The starting design is a nanobody directed at RlpA, a probable bacterial endolytic peptidoglycan transglycosylase. All structures and outcomes here are computed, with each effect inferred by comparing predicted interfaces and none measured.

Target: MKQPVDWSTFRQEGEASWYGPDFHGKTTANGERYNMLRLTAAHQQLPFNTLVKVTNLYNGRAATVRINDRGPFLKGRILDLSYAAAKALGANGPGVIRVQIEVVGKALPRKAALVKARPS

Starting nanobody: QVKLQESGGGLVQPGESLTLSCAVSVRTLNLLAIGWYRQAPGKQREMVASIIDGGPNYYLDSVKGRFTVSRDNTKNTVKLQMNSLKPEDTAIYYCNATEAVPTKTTDYWGQGTQVTVSS

Predicted starting complex, target first:
Amino acid sequence: MKQPVDWSTFRQEGEASWYGPDFHGKTTANGERYNMLRLTAAHQQLPFNTLVKVTNLYNGRAATVRINDRGPFLKGRILDLSYAAAKALGANGPGVIRVQIEVVGKALPRKAALVKARPS
Amino acid sequence: QVKLQESGGGLVQPGESLTLSCAVSVRTLNLLAIGWYRQAPGKQREMVASIIDGGPNYYLDSVKGRFTVSRDNTKNTVKLQMNSLKPEDTAIYYCNATEAVPTKTTDYWGQGTQVTVSS
Repeated sequence: MKQPVDWSTFRQEGEASWYGPDFHGKTTANGERYNMLRLTAAHQQLPFNTLVKVTNLYNGRAATVRINDRGPFLKGRILDLSYAAAKALGANGPGVIRVQIEVVGKALPRKAALVKARPS
Repeated sequence: QVKLQESGGGLVQPGESLTLSCAVSVRTLNLLAIGWYRQAPGKQREMVASIIDGGPNYYLDSVKGRFTVSRDNTKNTVKLQMNSLKPEDTAIYYCNATEAVPTKTTDYWGQGTQVTVSS
């Protein structure tokens, strides 16, 4: 029997890569446009707008990203980072980095927050 | 604090060229990107060309091969060379700098300069 998933204690370790520059402006799985200069990421299962602390296990640098997309769908690969997030983590050049991720909160969608926060 | 001021806009005929300049005033730290956005009437602002820290420059598909972004650090300016201008390039062009820290990114915007390509 499935129980509601409590993401608040979710932790995962695996490989992360990042979007190429040609993806800027493309629509993500949650309906946003991908902005390479924002701290966002793709994950297979975490709810959209989950805030995730990502730690680069090679250098110890960390950044917080918001989940706004789905994927990656390759074994061992757990996260695709925005360009800004990859830079914040010190990911240089082509390839992947090894990361630990942990949920640290949830952000409200900007448009949804404006509509839902001010009902009349 | 980062201040940006654009210049070089104007009215031109199709096929002509313009060079936009952005004076970048002090305290430039940890810039992730610096470059140009545009907004045409009734449309959303879009990134046109940006110098990306540690990566190749970004160009919007519709301007590739026609526009070139460059930076002159000796004069603290960022330039957009716009060649082969078309009526659809008509917009207000904004200089933008993006600063990143581990938990957020912050944008700094200029006031904008109008570019009009007659139809």

Numbering runs sequentially along each chain, without an antibody scheme. In CDR1, the binder's L32 rests on target Y83, A84 and K87, and A33 on target L37. Framework M47 and CDR2's I52 and Y58 meet around target M36, while binder D53 and K64 form salt bridges with target K87 and D22. CDR3 runs along target L37, R38 and L39 and reaches T64. Each round edits the best design so far, called the reference.

Would the binder be predicted to bind better or worse after I52Y, G54F and P102W? Far worse. In CDR2, I52 lies against target M36 and Y83, and G54 grazes Y83. In CDR3, P102 shares a backbone hydrogen bond with target T64. Three bulky aromatics may overcrowd these sites, but the variant has no reliable pose, and no single edit can be blamed.

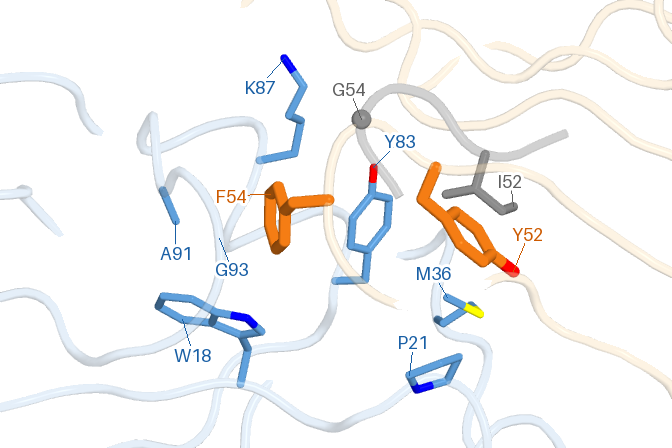
G54F and I52Y near target M36, Y83 and K87, with old side chains gray, new ones orange and target residues blue. Dashes in these pictures mark polar contacts in a single prediction; the discussion ignores those that don't recur across predictions.

Is the Y58N, D107Y variant expected to be a weaker or stronger partner? Much weaker. One edit removes the ring covering target H24 and M36, and the other removes CDR3's charge partner for target R38. Either loss could matter, and the model cannot place the variant with confidence.

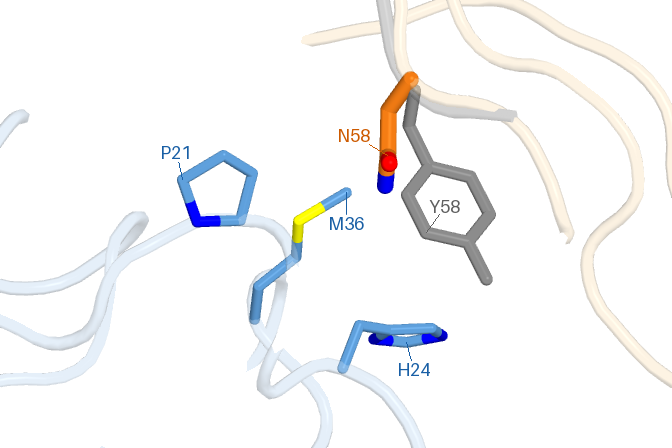
Y58N near target P21, H24 and M36, with the variant laid onto the earlier pose.

What does P102S do to predicted affinity? It lowers it, and leaves the pose uncertain. Serine could in principle make the same backbone bond to target T64, so proline's value may lie in stiffening CDR3 into a suitable shape.

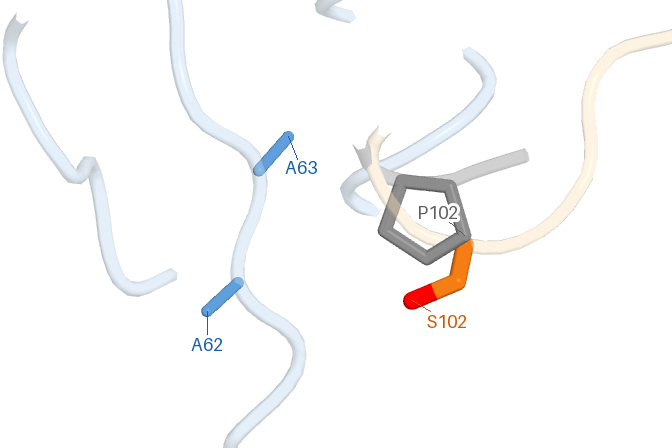
P102S beside target A62 and A63.

Do Y58F and A100V improve modelled binding? Yes, greatly, and this variant becomes the reference. F58 keeps target H24, though both it and binder M47 lose M36. In CDR3, A100 has no steady contact, whereas V100 brushes target L39, A84 and A88. Valine may help fill that nonpolar patch, but such light contacts hardly explain so large a gain, and the edits are not separated here.

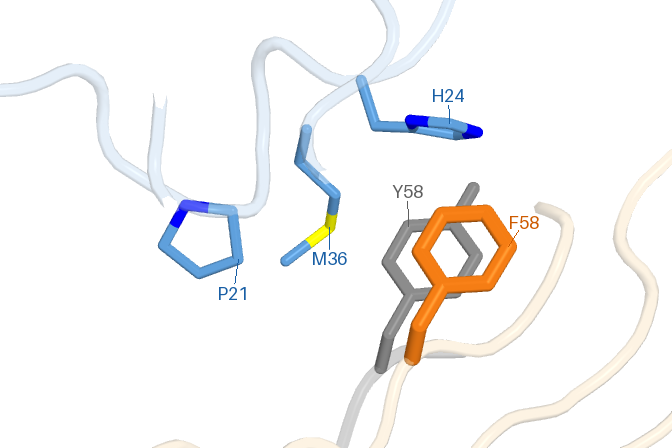
Y58F with target P21, H24 and M36.

Would G55S count as affinity-maturing in the model? No, it erodes affinity. In the reference, this CDR2 glycine hydrogen-bonds through its backbone to target Y83, while serine merely rests against that residue. The bond may need a backbone shape that glycine adopts more easily. New contacts from binder R45 and W109 to target P119 do not make up the difference.

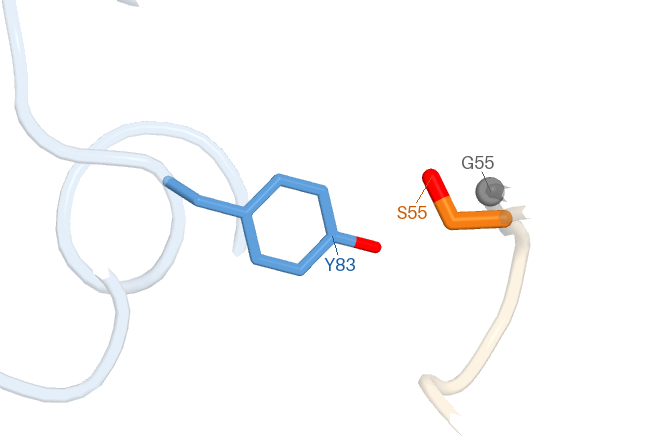
G55S beside target Y83.

True or false: T103L changes predicted binding very little? False; it deteriorates. Both side chains at this CDR3 position only skim target L39 and T64, so the contacts offer no explanation.

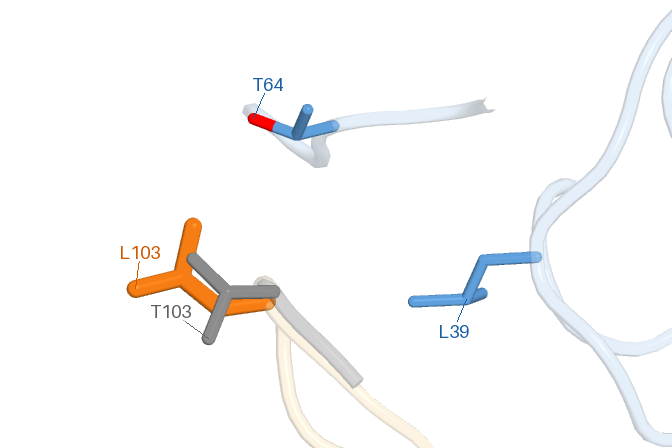
T103L near target L39 and T64.

Should binding be better or worse after F58L, P102R and T103D? Far worse, the model suggests, with no dependable pose. The ring against target H24 goes, as does the proline at target T64, and two charges enter CDR3. Losing proline is already unfavorable alone, though all three edits may contribute.

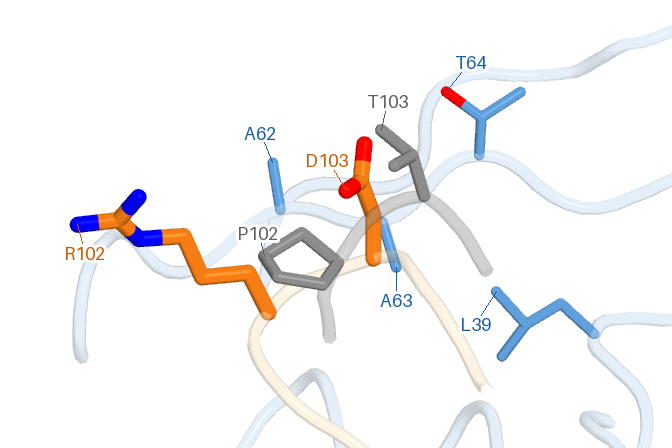
P102R and T103D near target L39, A62, A63 and T64.

Do I52L, F58Y and K104S make a weaker or stronger predicted partner? Stronger, and they are carried forward together. L52 adds target P21 to its contacts with M36 and Y83, and the restored Y58 covers P21, H24 and M36. In CDR3, S104 grazes target L39 just as lysine does. Binder M47 regains M36, while L32 and D53 gain backbone hydrogen bonds to target Y83 and K87, respectively. The fit looks fuller, but the credit cannot be divided.

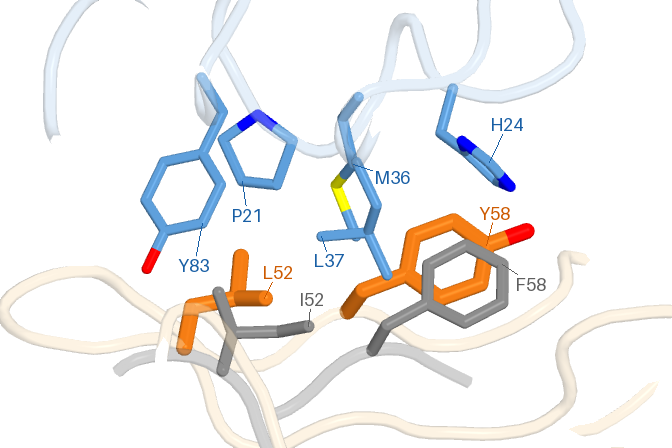
I52L and F58Y among target P21, H24, M36, L37 and Y83.

What do T98L and T103E do to computed affinity? They lower it sharply. CDR3's L98 still sits on target L37, but E103 leaves L39 and T64 for target A62. The backbone bond from binder P102 to T64 disappears, along with binder K64's salt bridge to D22 and binder L32's contact with L37. The longer side chains may push the loop out of register.

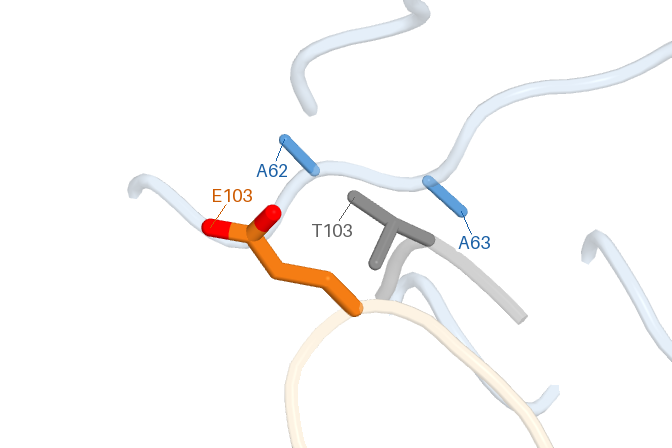
T103E near target A62 and A63, with the old binder laid onto the new pose.

Does A33I represent an improvement in predicted binding? Yes, and it joins the reference. Alanine reaches only target L37, whereas isoleucine spans L37, Y83 and A84, probably filling a hydrophobic gap. The pose shifts, with binder L32 giving up L37 and Y83, L31 settling on target K87, and T105 on target L39.

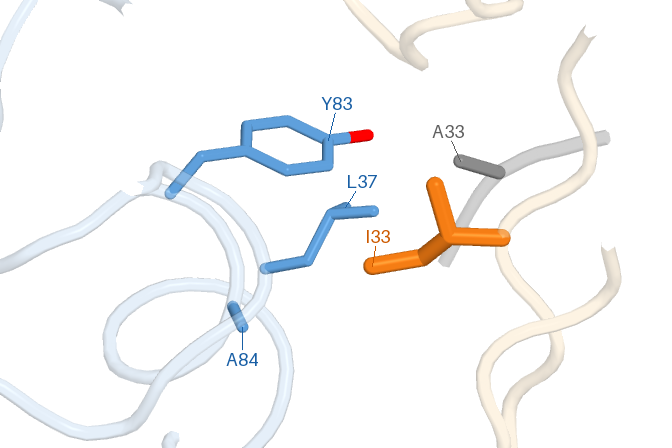
A33I against target L37, Y83 and A84.

Are I33V, T98I and S104T together expected to mature affinity? No, they reduce it. V33 keeps target L37 and Y83 but trades A84 for K87, while I98 and T104 touch the same residues as before. Binder V100 gains target A84 and A88, and D53 stops packing on K87. Valine may fill the gap less well than isoleucine, although the other edits could be responsible.

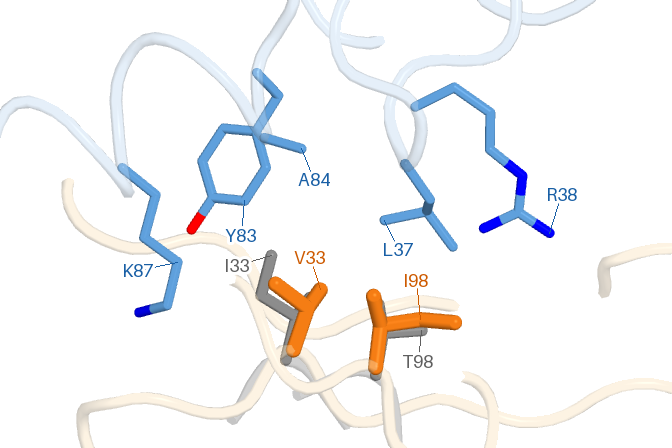
I33V and T98I near target L37, R38, Y83, A84 and K87.

True or false: T105K leaves modelled binding much as it is? False; it falls steeply. This CDR3 threonine hydrogen-bonds to target R38 and the backbone of L37, and nestles against L39. Lysine lies along L37 and R38 without either bond, and puts a positive charge beside arginine, which is likely unfavorable. Binder T98 also loses L37, and new contacts elsewhere do not compensate.

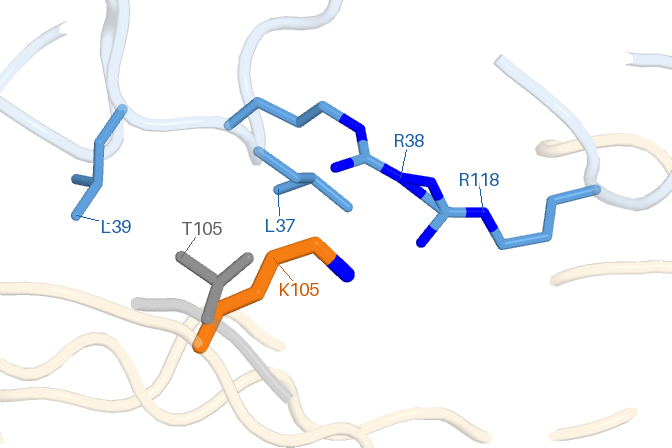
T105K with target L37, R38, L39 and R118.

Would predicted binding be better or worse after Y58F alone? Neither; it stays similar, and the reference keeps tyrosine. Both rings cover target P21, H24 and M36, so the hydroxyl seems dispensable. This hints that A100V drives the earlier gain alongside Y58F, although the background differs.

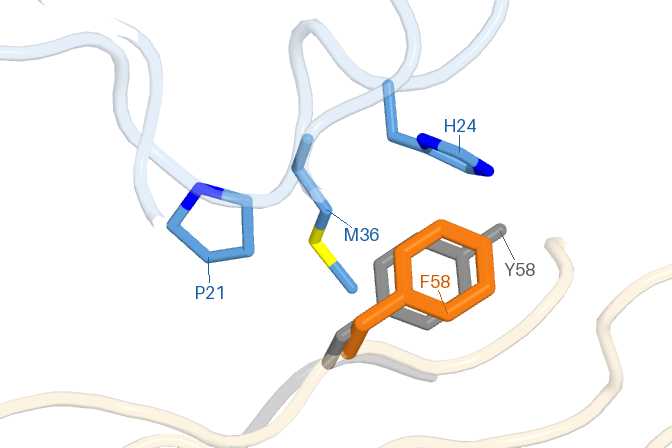
Y58F against target P21, H24 and M36.

Is the L52I variant a weaker or stronger partner in the model? Apparently neither, so leucine stays. Isoleucine holds target M36 and Y83 but misses P21. Binder L31 and D53 lose packing on target K87, while I33 gains it and V100 gains A84 and A88. Either branched hydrophobe seems to serve.

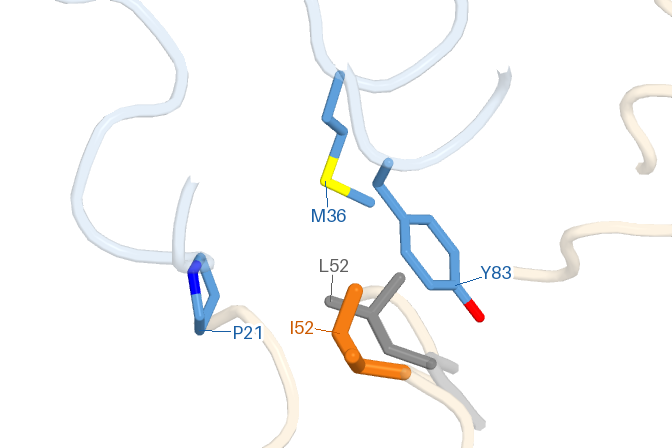
L52I near target P21, M36 and Y83.

What do L31I, N57G and Y58F do to expected affinity? They leave it about unchanged, and the reference stands. I31 still leans on target K87, and F58 keeps the ring's contacts. G57 gives up only a faint touch on target P21, probably of little value.

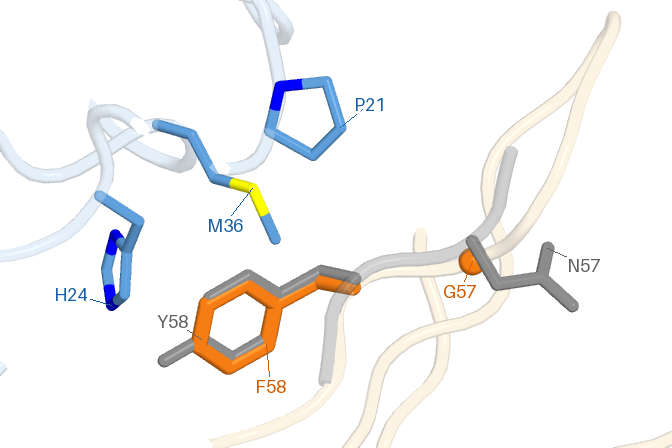
Y58F and N57G near target P21, H24 and M36.

Do S50G, I51L and D53T in CDR2 improve computed binding? No, it is about the same, and they are not kept. Positions 50 and 51 lose marginal contacts with target M36 and Y83, and binder M47 loses M36. T53 gives up the salt bridge but hydrogen-bonds to target Y83 and K87 through backbone and side chain, which may replace the charge pair.

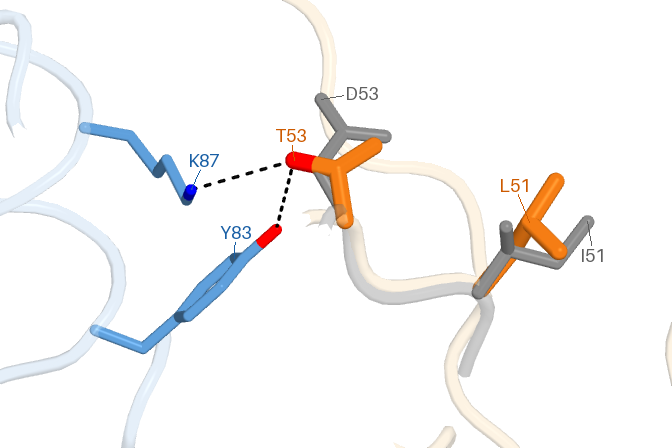
D53T and I51L beside target Y83 and K87.

Would L52G, D53L and S104P be considered affinity-maturing? No, predicted affinity drops heavily, and no convincing pose emerges. Glycine strips away the side chain on target P21, M36 and Y83, leucine cannot pair with target K87, and proline constrains CDR3 near target L39. Any of these could contribute.

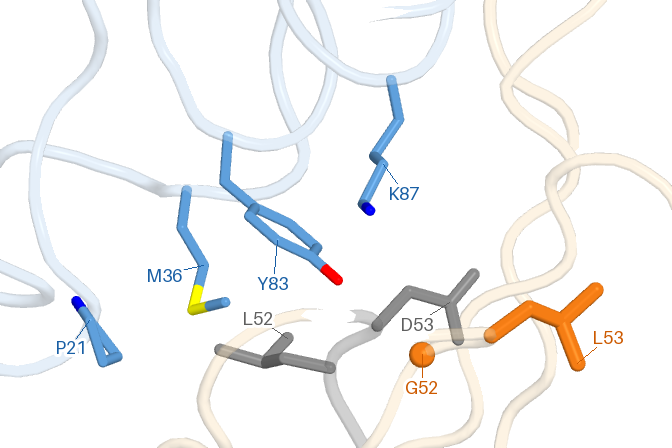
L52G and D53L near target P21, M36, Y83 and K87.

The best design overall carries A33I, I52L, A100V and K104S, with Y58 restored. It has a confidently modelled interface and is predicted to bind far better than the start.

Final nanobody: QVKLQESGGGLVQPGESLTLSCAVSVRTLNLLIIGWYRQAPGKQREMVASILDGGPNYYLDSVKGRFTVSRDNTKNTVKLQMNSLKPEDTAIYYCNATEVVPTSTTDYWGQGTQVTVSS

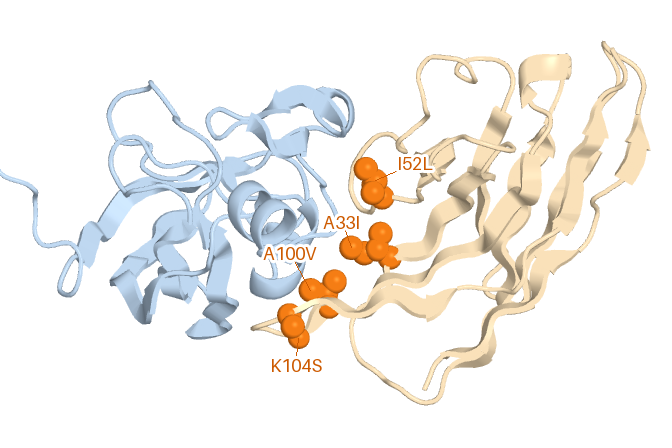
The final complex, with the target pale blue, the binder pale orange and side chains that differ from the start as orange spheres.

For this target, the predictions favor hydrophobic cover of two neighboring patches. Binder I33 fills the one formed by target L37, Y83 and A84, with V100 close by. Binder M47, leucine or isoleucine at 52, and tyrosine or phenylalanine at 58 cover the one around target P21, H24 and M36.

Around these patches, the predictions favor polar partners: binder D53, or possibly threonine, for target Y83 and K87, and T105 for target R38 and the L37 backbone. The salt bridges from binder D107 to R38 and K64 to D22 persist, though neither is tested alone. Binder G55 and P102 are best kept, probably for backbone shape, as is T103. The predictions argue most clearly against lysine at 105, and also against combinations that enlarge 98, put a charge at 103, remove the ring at 58, or give 52 a bulky aromatic or no side chain at all.